The target is large ribosomal subunit protein bL25 from the Parcubacteria group, or possibly one domain of it.

Target sequence: MTLNLVAQKRDVFGKQTKQLRKKGFVPAELYGRGIQNLHLSLSRQEFLKAFREAGENTIINVMIDGKPHPVLIYDVQRDSISGEFLNIDFYQFRADEEIELQVPIVFIGEAPAVKEKGAVLTKAMDQVEIRALPADIPHHLEVNLSVLTDIGQSVYVKDLPSGKFEILVSPGTVVVTASEVKVEEEVPVIDESAQIEGVAVETEEKKAERAQEKEAKESSSEASTPKATK

Starting binder: NRLLRQARRMLRMLERNAGRPFSREFLERMERQIYRIKQQAFRRFSNGGGDPRVQRRLLRLIRRMFRFVRRRLRRFRRRRR

Predicted structure:
């Protein structure tokens, strides 16, 4: 499951990195405990491909001078307007260091509720955050769908395989459920703000409280009216 | 652990004010401040000092602050006009 990216050491930094980006590259930094920072450059298109698959806060291999470096994608800086990748921070972890990362969930088998009773699988999450030493990090966590025998049954985080790692998500959180075909989920709840841990999302401009809501999207119109700023 | 306290204070300030609109200028200023905290943290990590537990918590707080600020900055991007 570990993705590979090729990176080159660079001697172009600061404001000169704009030219690097124009040539289709993204500047990056490699940080770590007790190591000297390494200034890198990597292909924008290759990074975009890997980033779509892995996401933030995941482990990848960065190939530097032909040598693999397993690193965490710690931070991806983007221009707030264009969405252009401006800089990437990789964190090189040590073997004796606990790290927190996202691990994919793989669904295996067939759900009898789907095959025999016409249910539809709703996969509420495809990754879960864990804490572990690098040696104890699983490549993925498998969920056997065969336990979903009836409509309305769910697999929860507490039902995920255990190991020498700590799952950082609430045990009562749904991973996958067998739901009725007749009820279609077309618009998720306003959950973008929930990605900000513990940050309350105001309701009036968000209208996120509407069961259905694109309200988080409309609340950006509230955000675009920064009366408080001037 | 001065950086950790600073990061906690900043995150609390952001969260207490989450119900209010933030200007783009303020958010960009906050993002720059978070970058400075990150740079200081990474410089400390490079020197190998400090409690690994404190280091892990600091990295988590920095990530949370970036997420908070950048999520709100994206709303300005949706205007695309």
């Amino acid at each position: 499951m570990t993705l590979n990216l090729v990176a080159q050491k660079r001697d172009v930094f600061g404001k000169q990195t704009k030219q690097l980006r124009k040539k289709g590259f993204v500047p990056a930094e490699l940080y770590g405990r007790g190591i000297q920072n390494l200034h890198l450059s990597l292909s924008r298109q290759e990074f975009l491909k890997a980033f779509r698959e892995a996401g933030e806060n995941t482990i990848i291999n960065v190939m530097i001078d032909g040598k693999p470096h397993p690193v965490l994608i710690y931070d991806v800086q983007r221009d707030s307007i264009s969405g252009e990748f401006l800089n990437i921070d990789f964190y090189q972890f040590r073997a004796d260091e606990e790290i927190e990362l996202q691990v994919p969930i793989v669904f295996i088998g067939e759900a009898p509720a789907v095959k025999e009773k016409g249910a539809v699988l709703t996969k509420a999450m495809d990754q879960v955050e864990i804490r572990a030493l690098p040696a104890d990090i699983p490549h993925h966590l498998e969920v056997n769908l065969s336990v979903l025998t009836d409509i309305g049954q769910s697999v929860y985080v507490k039902d995920l395989p255990s190991g020498k790692f700590e799952i950082l998500v609430s045990p009562g959180t749904v991973v996958v459920t067998a739901s009725e075909v007749k009820v279609e989920e077309e618009v998720p709840v306003i959950d973008e703000s929930a990605q900000i841990e513990g940050v309350a999302v105001e309701t009036e401009e968000k209208k996120a409280e509407r069961a259905q809501e694109k309200e988080a999207k409309e609340s950006s119109s509230e955000a675009s009216t920064p009366k408080a700023t001037k | 652990n001065r950086l950790l306290r600073q990061a906690r204070r900043m995150l609390r300030m952001l969260e207490r004010n989450a119900g209010r609109p933030f200007s783009r200028e303020f958010l960009e200023r906050m993002e720059r401040q978070i970058y400075r905290i990150k740079q200081q943290a990474f410089r400390r990590f490079s020197n190998g000092g400090g409690d690994p537990r404190v280091q892990r918590r600091l990295l988590r707080l920095i990530r949370r602050m970036f997420r908070f600020v950048r999520r709100r900055l994206r709303r300005f991007r949706r205007r695309r006009r």

All structures here, and all verdicts on whether binding rose, fell or held steady, came from computation rather than measurement.

## Step 1: R71E

Arg71, in the binder's third helix, had no consistent contact with the target. Reversing its charge left predicted binding about the same. Glu71 found no partner either, although the binder repositioned, and the starting design remained the baseline.

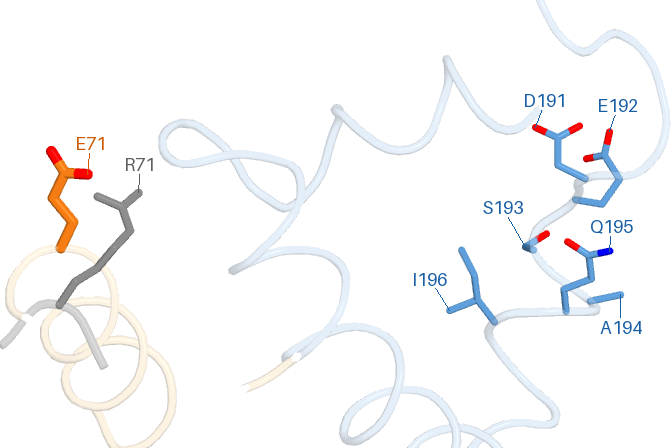
R71E near target residues Asp191 to Ile196, with the old side chain gray, the new one orange and the target's residues blue. These views use one predicted model apiece and draw its polar contacts as dashes; the discussion ignores those that don't recur across predictions.

## Step 2: R67E

One turn earlier, binder Arg67 also lacked a regular partner. Glutamate here was computed to be neutral and was not kept. It made no lasting contact itself. Elsewhere, binder Phe42 reached the target's Asp89, while binder Gln55 lost its hydrogen bond to the target's Tyr91.

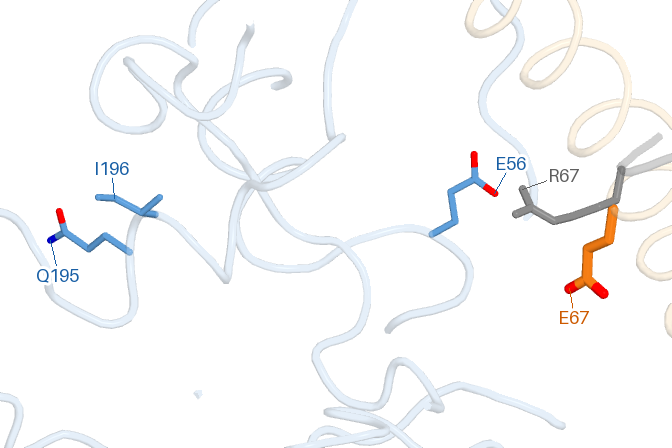
R67E with target Glu56, Gln195 and Ile196.

## Step 3: G19A

Gly19 lay in a binder loop that it did not link to the target. The alanine variant was level with the baseline by the score and was set aside. Ala19 stayed unengaged. As the complex adjusted, binder Arg63 gained a hydrogen bond to target Asn57, and the bond from binder Gln55 to target Tyr91 disappeared.

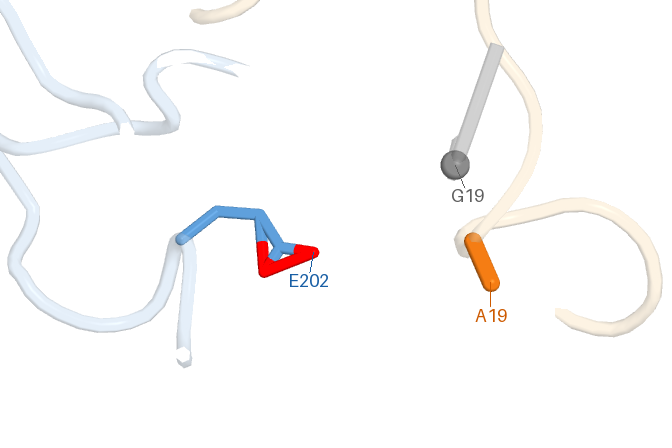
G19A with target Glu202.

## Step 4: F42H

Phe42, in the binder's second helix, rested against the target's strand residues Tyr31 and Tyr74. Histidine was predicted to impair binding severely, and no reliable complex emerged. Its smaller, more polar ring was probably a poor substitute for phenylalanine among these tyrosines.

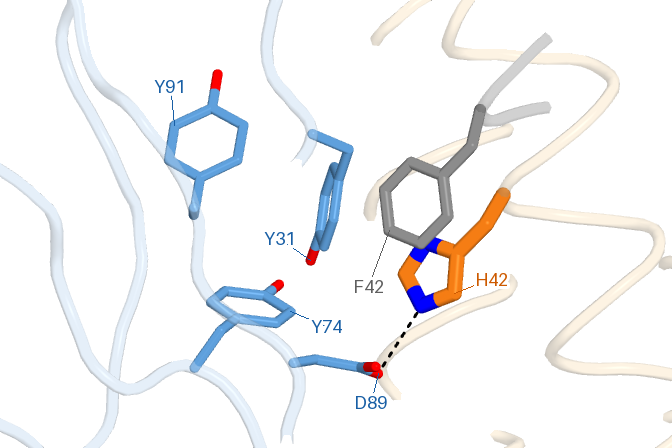
F42H with target Tyr31, Tyr74, Asp89 and Tyr91.

## Step 5: R63H

Arg63, in the binder's third helix, lay against the target's Asn57 and formed a salt bridge with its Glu129. The histidine variant was expected to be a weaker binder and could not be placed with confidence. Shorter and mostly uncharged, histidine likely could not replace arginine on this acidic surface.

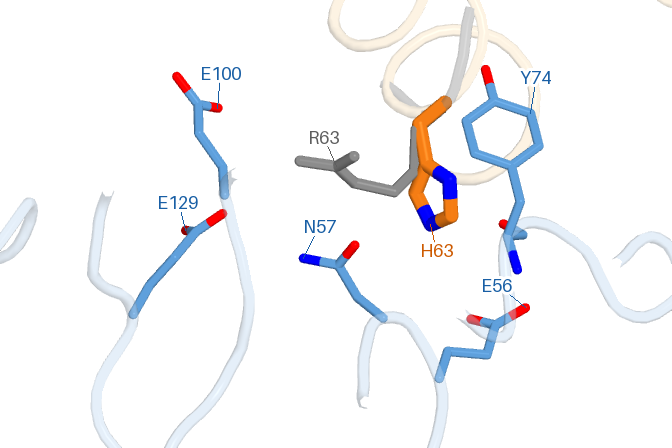
R63H with target Glu56, Asn57, Tyr74, Glu100 and Glu129.

## Step 6: D51S

Asp51, in the loop before the binder's third helix, only grazed the target's Arg33. Serine was computed to be favorable, and this variant became the baseline.

Ser51 was just as marginal a contact. The binder moved, and its Arg63 gained a hydrogen bond to target Asn57, but that bond had brought no benefit in step 3. The contacts therefore did not explain the gain.

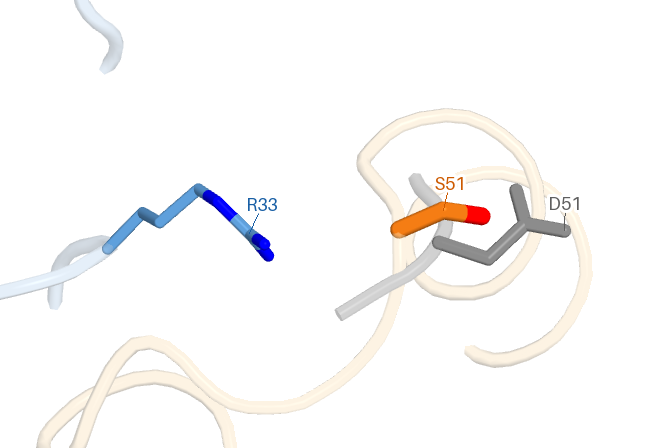
D51S with target Arg33.

## Step 7: F42H

Histidine again replaced Phe42, the binder's partner for target Tyr31 and Tyr74, now with Ser51 present. The result was a far poorer predicted binder, once more without a trustworthy placement. The need for a nonpolar ring here apparently persisted in the new baseline.

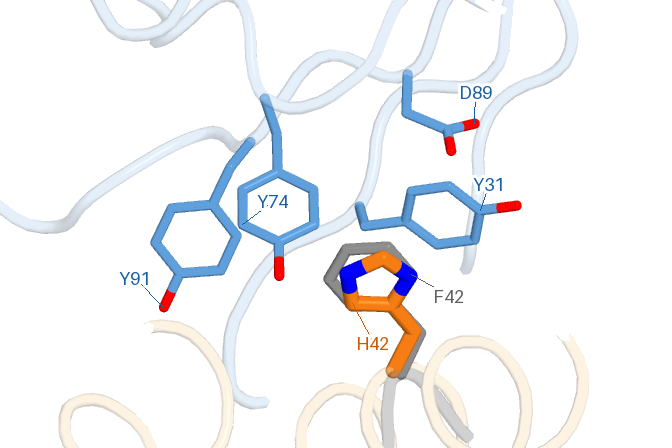
F42H with target Tyr31, Tyr74, Asp89 and Tyr91.

## Step 8: S46H

Ser46, late in the binder's second helix, hydrogen-bonded to the backbone of Ile35 in a target loop. The histidine variant was inferior by the score and was dropped.

His46 retained that bond and added packing against target Ile35 and Gln36, but binder Gln55 lost its hydrogen bond to target Glu97. Accommodating the larger ring may have nudged the binder out of a better fit.

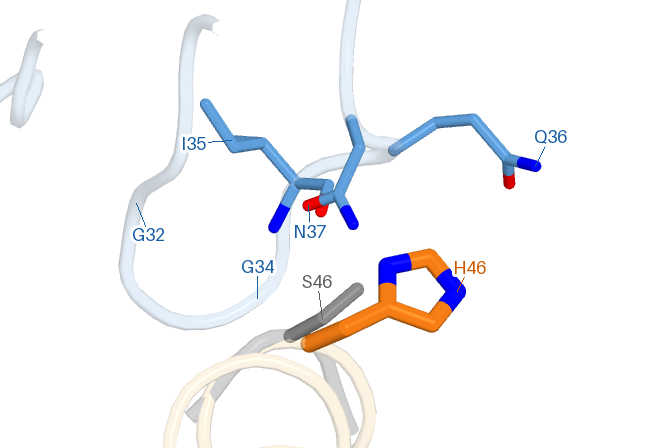
S46H with target Gly32, Gly34, Ile35, Gln36 and Asn37.

## Step 9: R77L

Arg77, in the binder's tail, leaned on the target's Ser80 and hydrogen-bonded to its backbone. Leucine made little difference to predicted binding, so the baseline stood. Leu77 settled against target Ile81 instead. Either the two arrangements were equivalent or this edge of the interface contributed little.

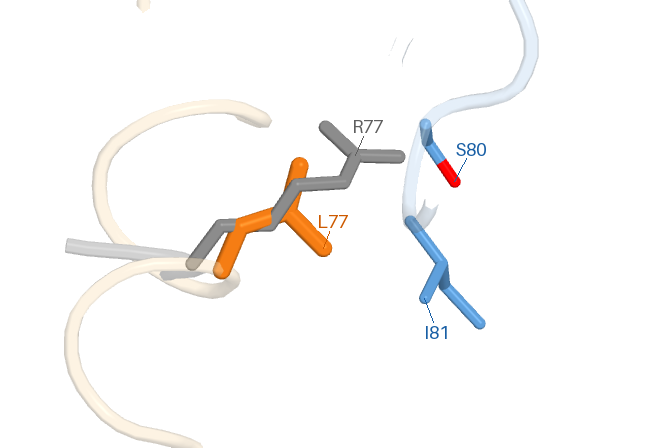
R77L with target Ser80 and Ile81.

## Step 10: L59I

Leu59, in the binder's third helix, nestled against target Tyr74 and Tyr91, with a backbone hydrogen bond to Tyr74. The isoleucine variant was expected to be a much weaker binder, and its position on the target was uncertain.

The two residues are equal in size, which pointed to shape as the cause. Isoleucine branches closer to the backbone, so it may have fitted the tyrosines badly, and it also favors helices less.

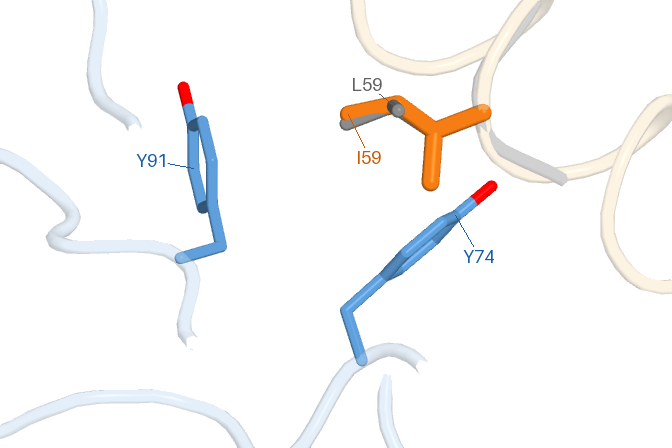
L59I with target Tyr74 and Tyr91.

## Step 11: R70Y

Arg70, farther along the same binder helix, formed a salt bridge with the target's Asp75. Tyrosine was computed to be strongly unfavorable, with no dependable bound structure. Loss of the charge pair was a likely cause, though the rigid ring may also have been hard to accommodate.

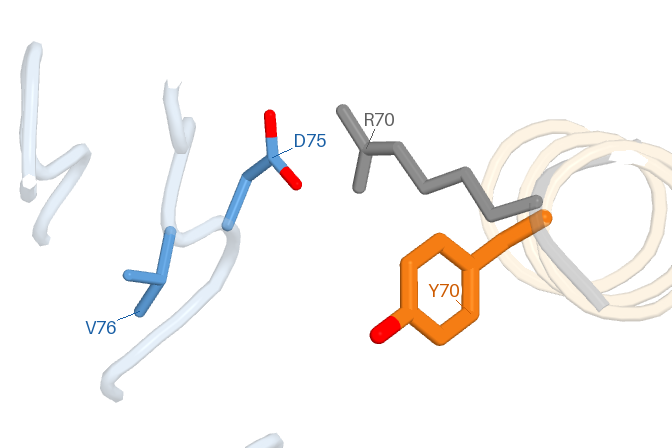
R70Y with target Asp75 and Val76.

## Step 12: R56Y

Arg56, early in the binder's third helix, made salt bridges with target Glu98 and Glu100, but also sat near the positively charged target Arg131. Tyrosine was predicted to impair binding and was rejected.

Tyr56 lay against target Tyr91 and Ile99. In the rearranged complex, hydrogen bonds from binder Gln55 to target Glu97 and from binder Arg63 to target Asn57 were lost. The new packing apparently could not repay the missing polar interactions.

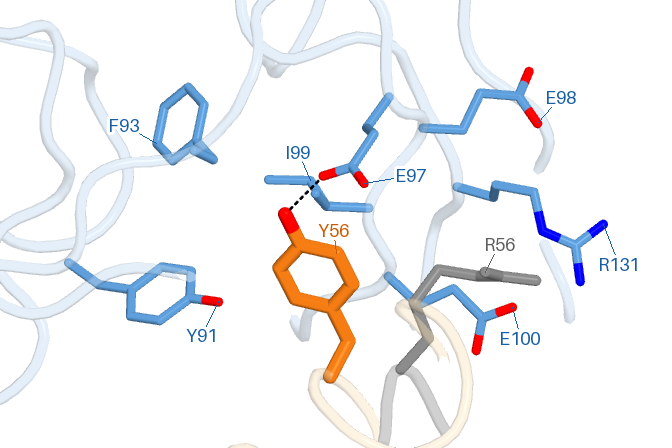
R56Y with target Tyr91, Phe93, Glu97, Glu98, Ile99, Glu100 and Arg131.

## Step 13: R60L

One turn along, binder Arg60 likewise paired with target Glu100 while lying close to target Arg131. Leucine was predicted to improve binding greatly, and it joined Ser51 in the baseline.

Leu60 packed against the target's strand residues Glu100, Leu101 and Glu129. Binder Arg57 now formed salt bridges to both glutamates, and binder Phe42 reached target Tyr91, although binder Arg63 lost its bond to target Asn57. Leucine probably helped by adding nonpolar contact and removing a repulsion, while a neighbor took over the charge pairing.

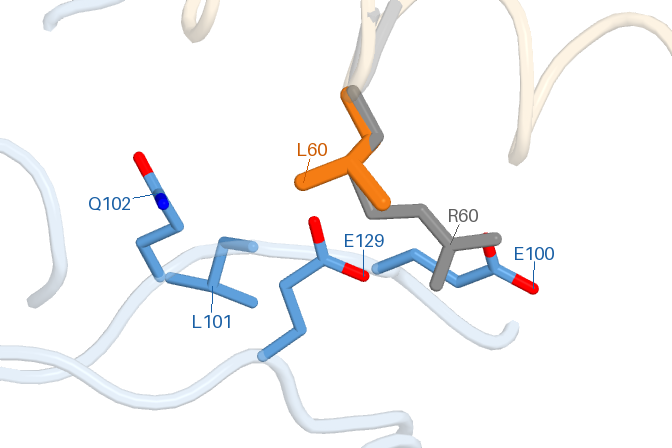
R60L with target Glu100, Leu101, Gln102 and Glu129.

## Step 14: R20H

Arg20, in a binder loop, had no persistent target contact. With histidine, predicted binding was essentially unchanged, and the substitution was not adopted.

His20 touched target Ile190 and hydrogen-bonded to target Glu192, and binder Asn17, Phe22 and Ser23 engaged the same stretch. This part of the target's sequence looks flexible, which may be why the extra contacts earned nothing.

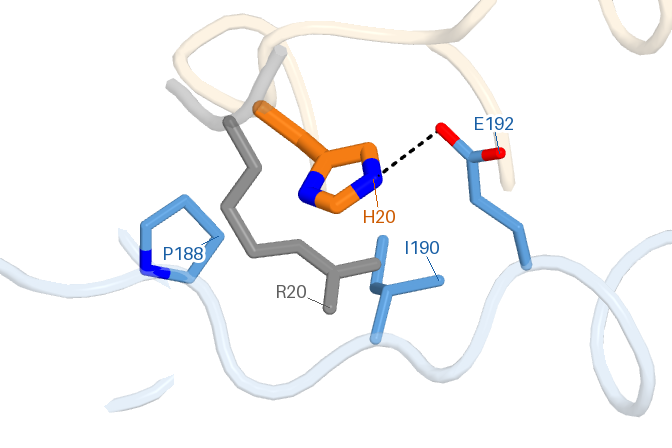
R20H with target Pro188, Ile190 and Glu192.

## Step 15: Q55E

Gln55, near the start of the binder's third helix, hydrogen-bonded to target Arg33 and Glu97. The glutamate variant was a comparable predicted binder, leaving the baseline in place.

Glu55 formed a salt bridge with target Arg33 and a hydrogen bond to target Tyr91, but its negative charge sat near target Glu97. Attraction and repulsion plausibly canceled.

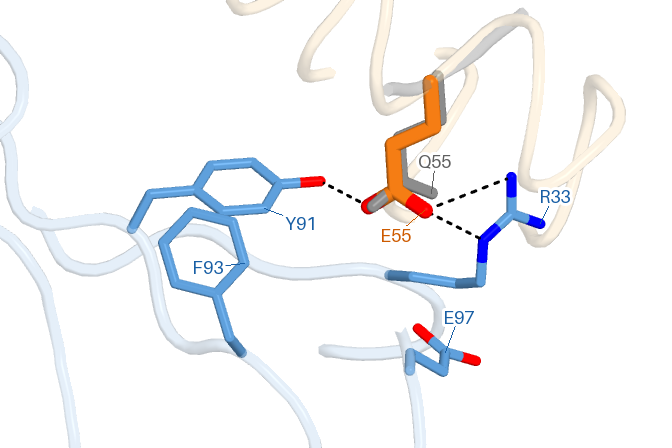
Q55E with target Arg33, Tyr91, Phe93 and Glu97.

## Step 16: R77A

Binder Arg77, still bonded to the backbone of target Ser80, was trimmed to alanine. The substitution was computed to be neutral and was not retained. Ala77 scarcely reached that serine. Together with step 9, this suggested that the side chain here mattered little.

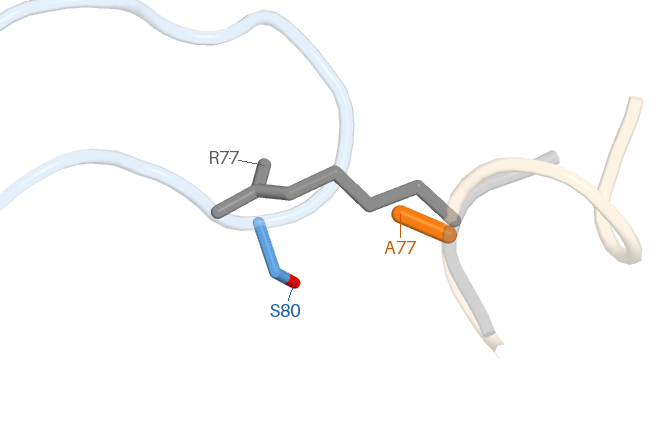
R77A with target Ser80.

## Step 17: S46A

Binder Ser46 hydrogen-bonded to the backbones of target Gly34 and Ile35. Alanine was expected to bind about as well, and the baseline was unchanged. Ala46 kept the backbone-to-backbone bond with Gly34 and lost the bond to Ile35. Given step 8, small size seemed more important here than the hydroxyl.

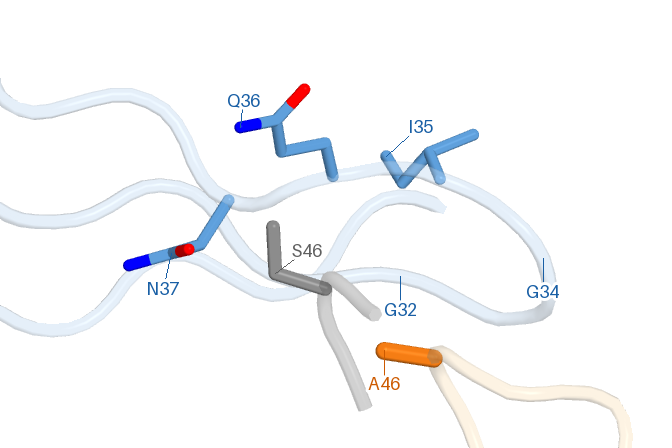
S46A with target Gly32, Gly34, Ile35, Gln36 and Asn37.

## The final design

The best design carried D51S and R60L. It had a confidently modeled interface and was expected to be a much stronger binder than the starting design.

Final binder: NRLLRQARRMLRMLERNAGRPFSREFLERMERQIYRIKQQAFRRFSNGGGSPRVQRRLLLLIRRMFRFVRRRLRRFRRRRR

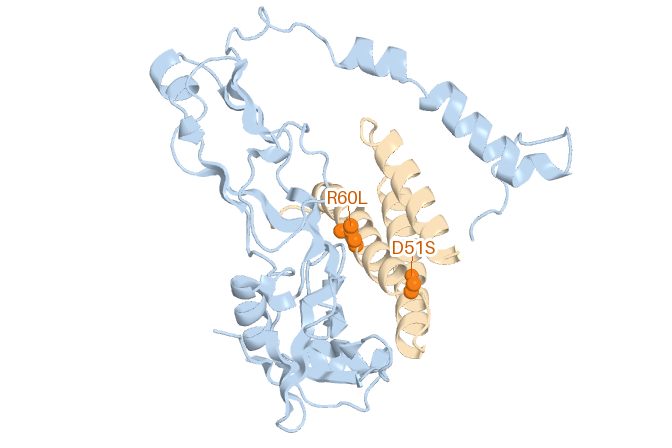
The final complex, with the target pale blue, the binder pale orange and the side chains changed by D51S and R60L as orange spheres.

## What the predictions favor

The predictions favored a closely fitted nonpolar center, with binder Phe42 and Leu59 against the target's Tyr31, Tyr74 and Tyr91. Beside it, they preferred leucine to arginine at binder position 60, facing target Glu100, Leu101 and Glu129.

Around that center, they favored long, positive side chains opposite the target's acidic residues. In the final model, binder Arg56 paired with target Glu98 and Glu100, binder Arg63 with target Glu56, and binder Arg70 with target Asp75. Near the target loop from Arg33 to Ile35, they favored a small residue at binder position 46 and serine over aspartate at 51, and accepted glutamine or glutamate at 55.

The changes to avoid, by these predictions, were a polar ring at binder position 42, isoleucine at 59, bulk at 46, and aromatic replacements for the arginines at 56, 63 and 70. The substitutions tried at 19, 20, 67, 71 and 77 offered no predicted gain, even when they created new contacts.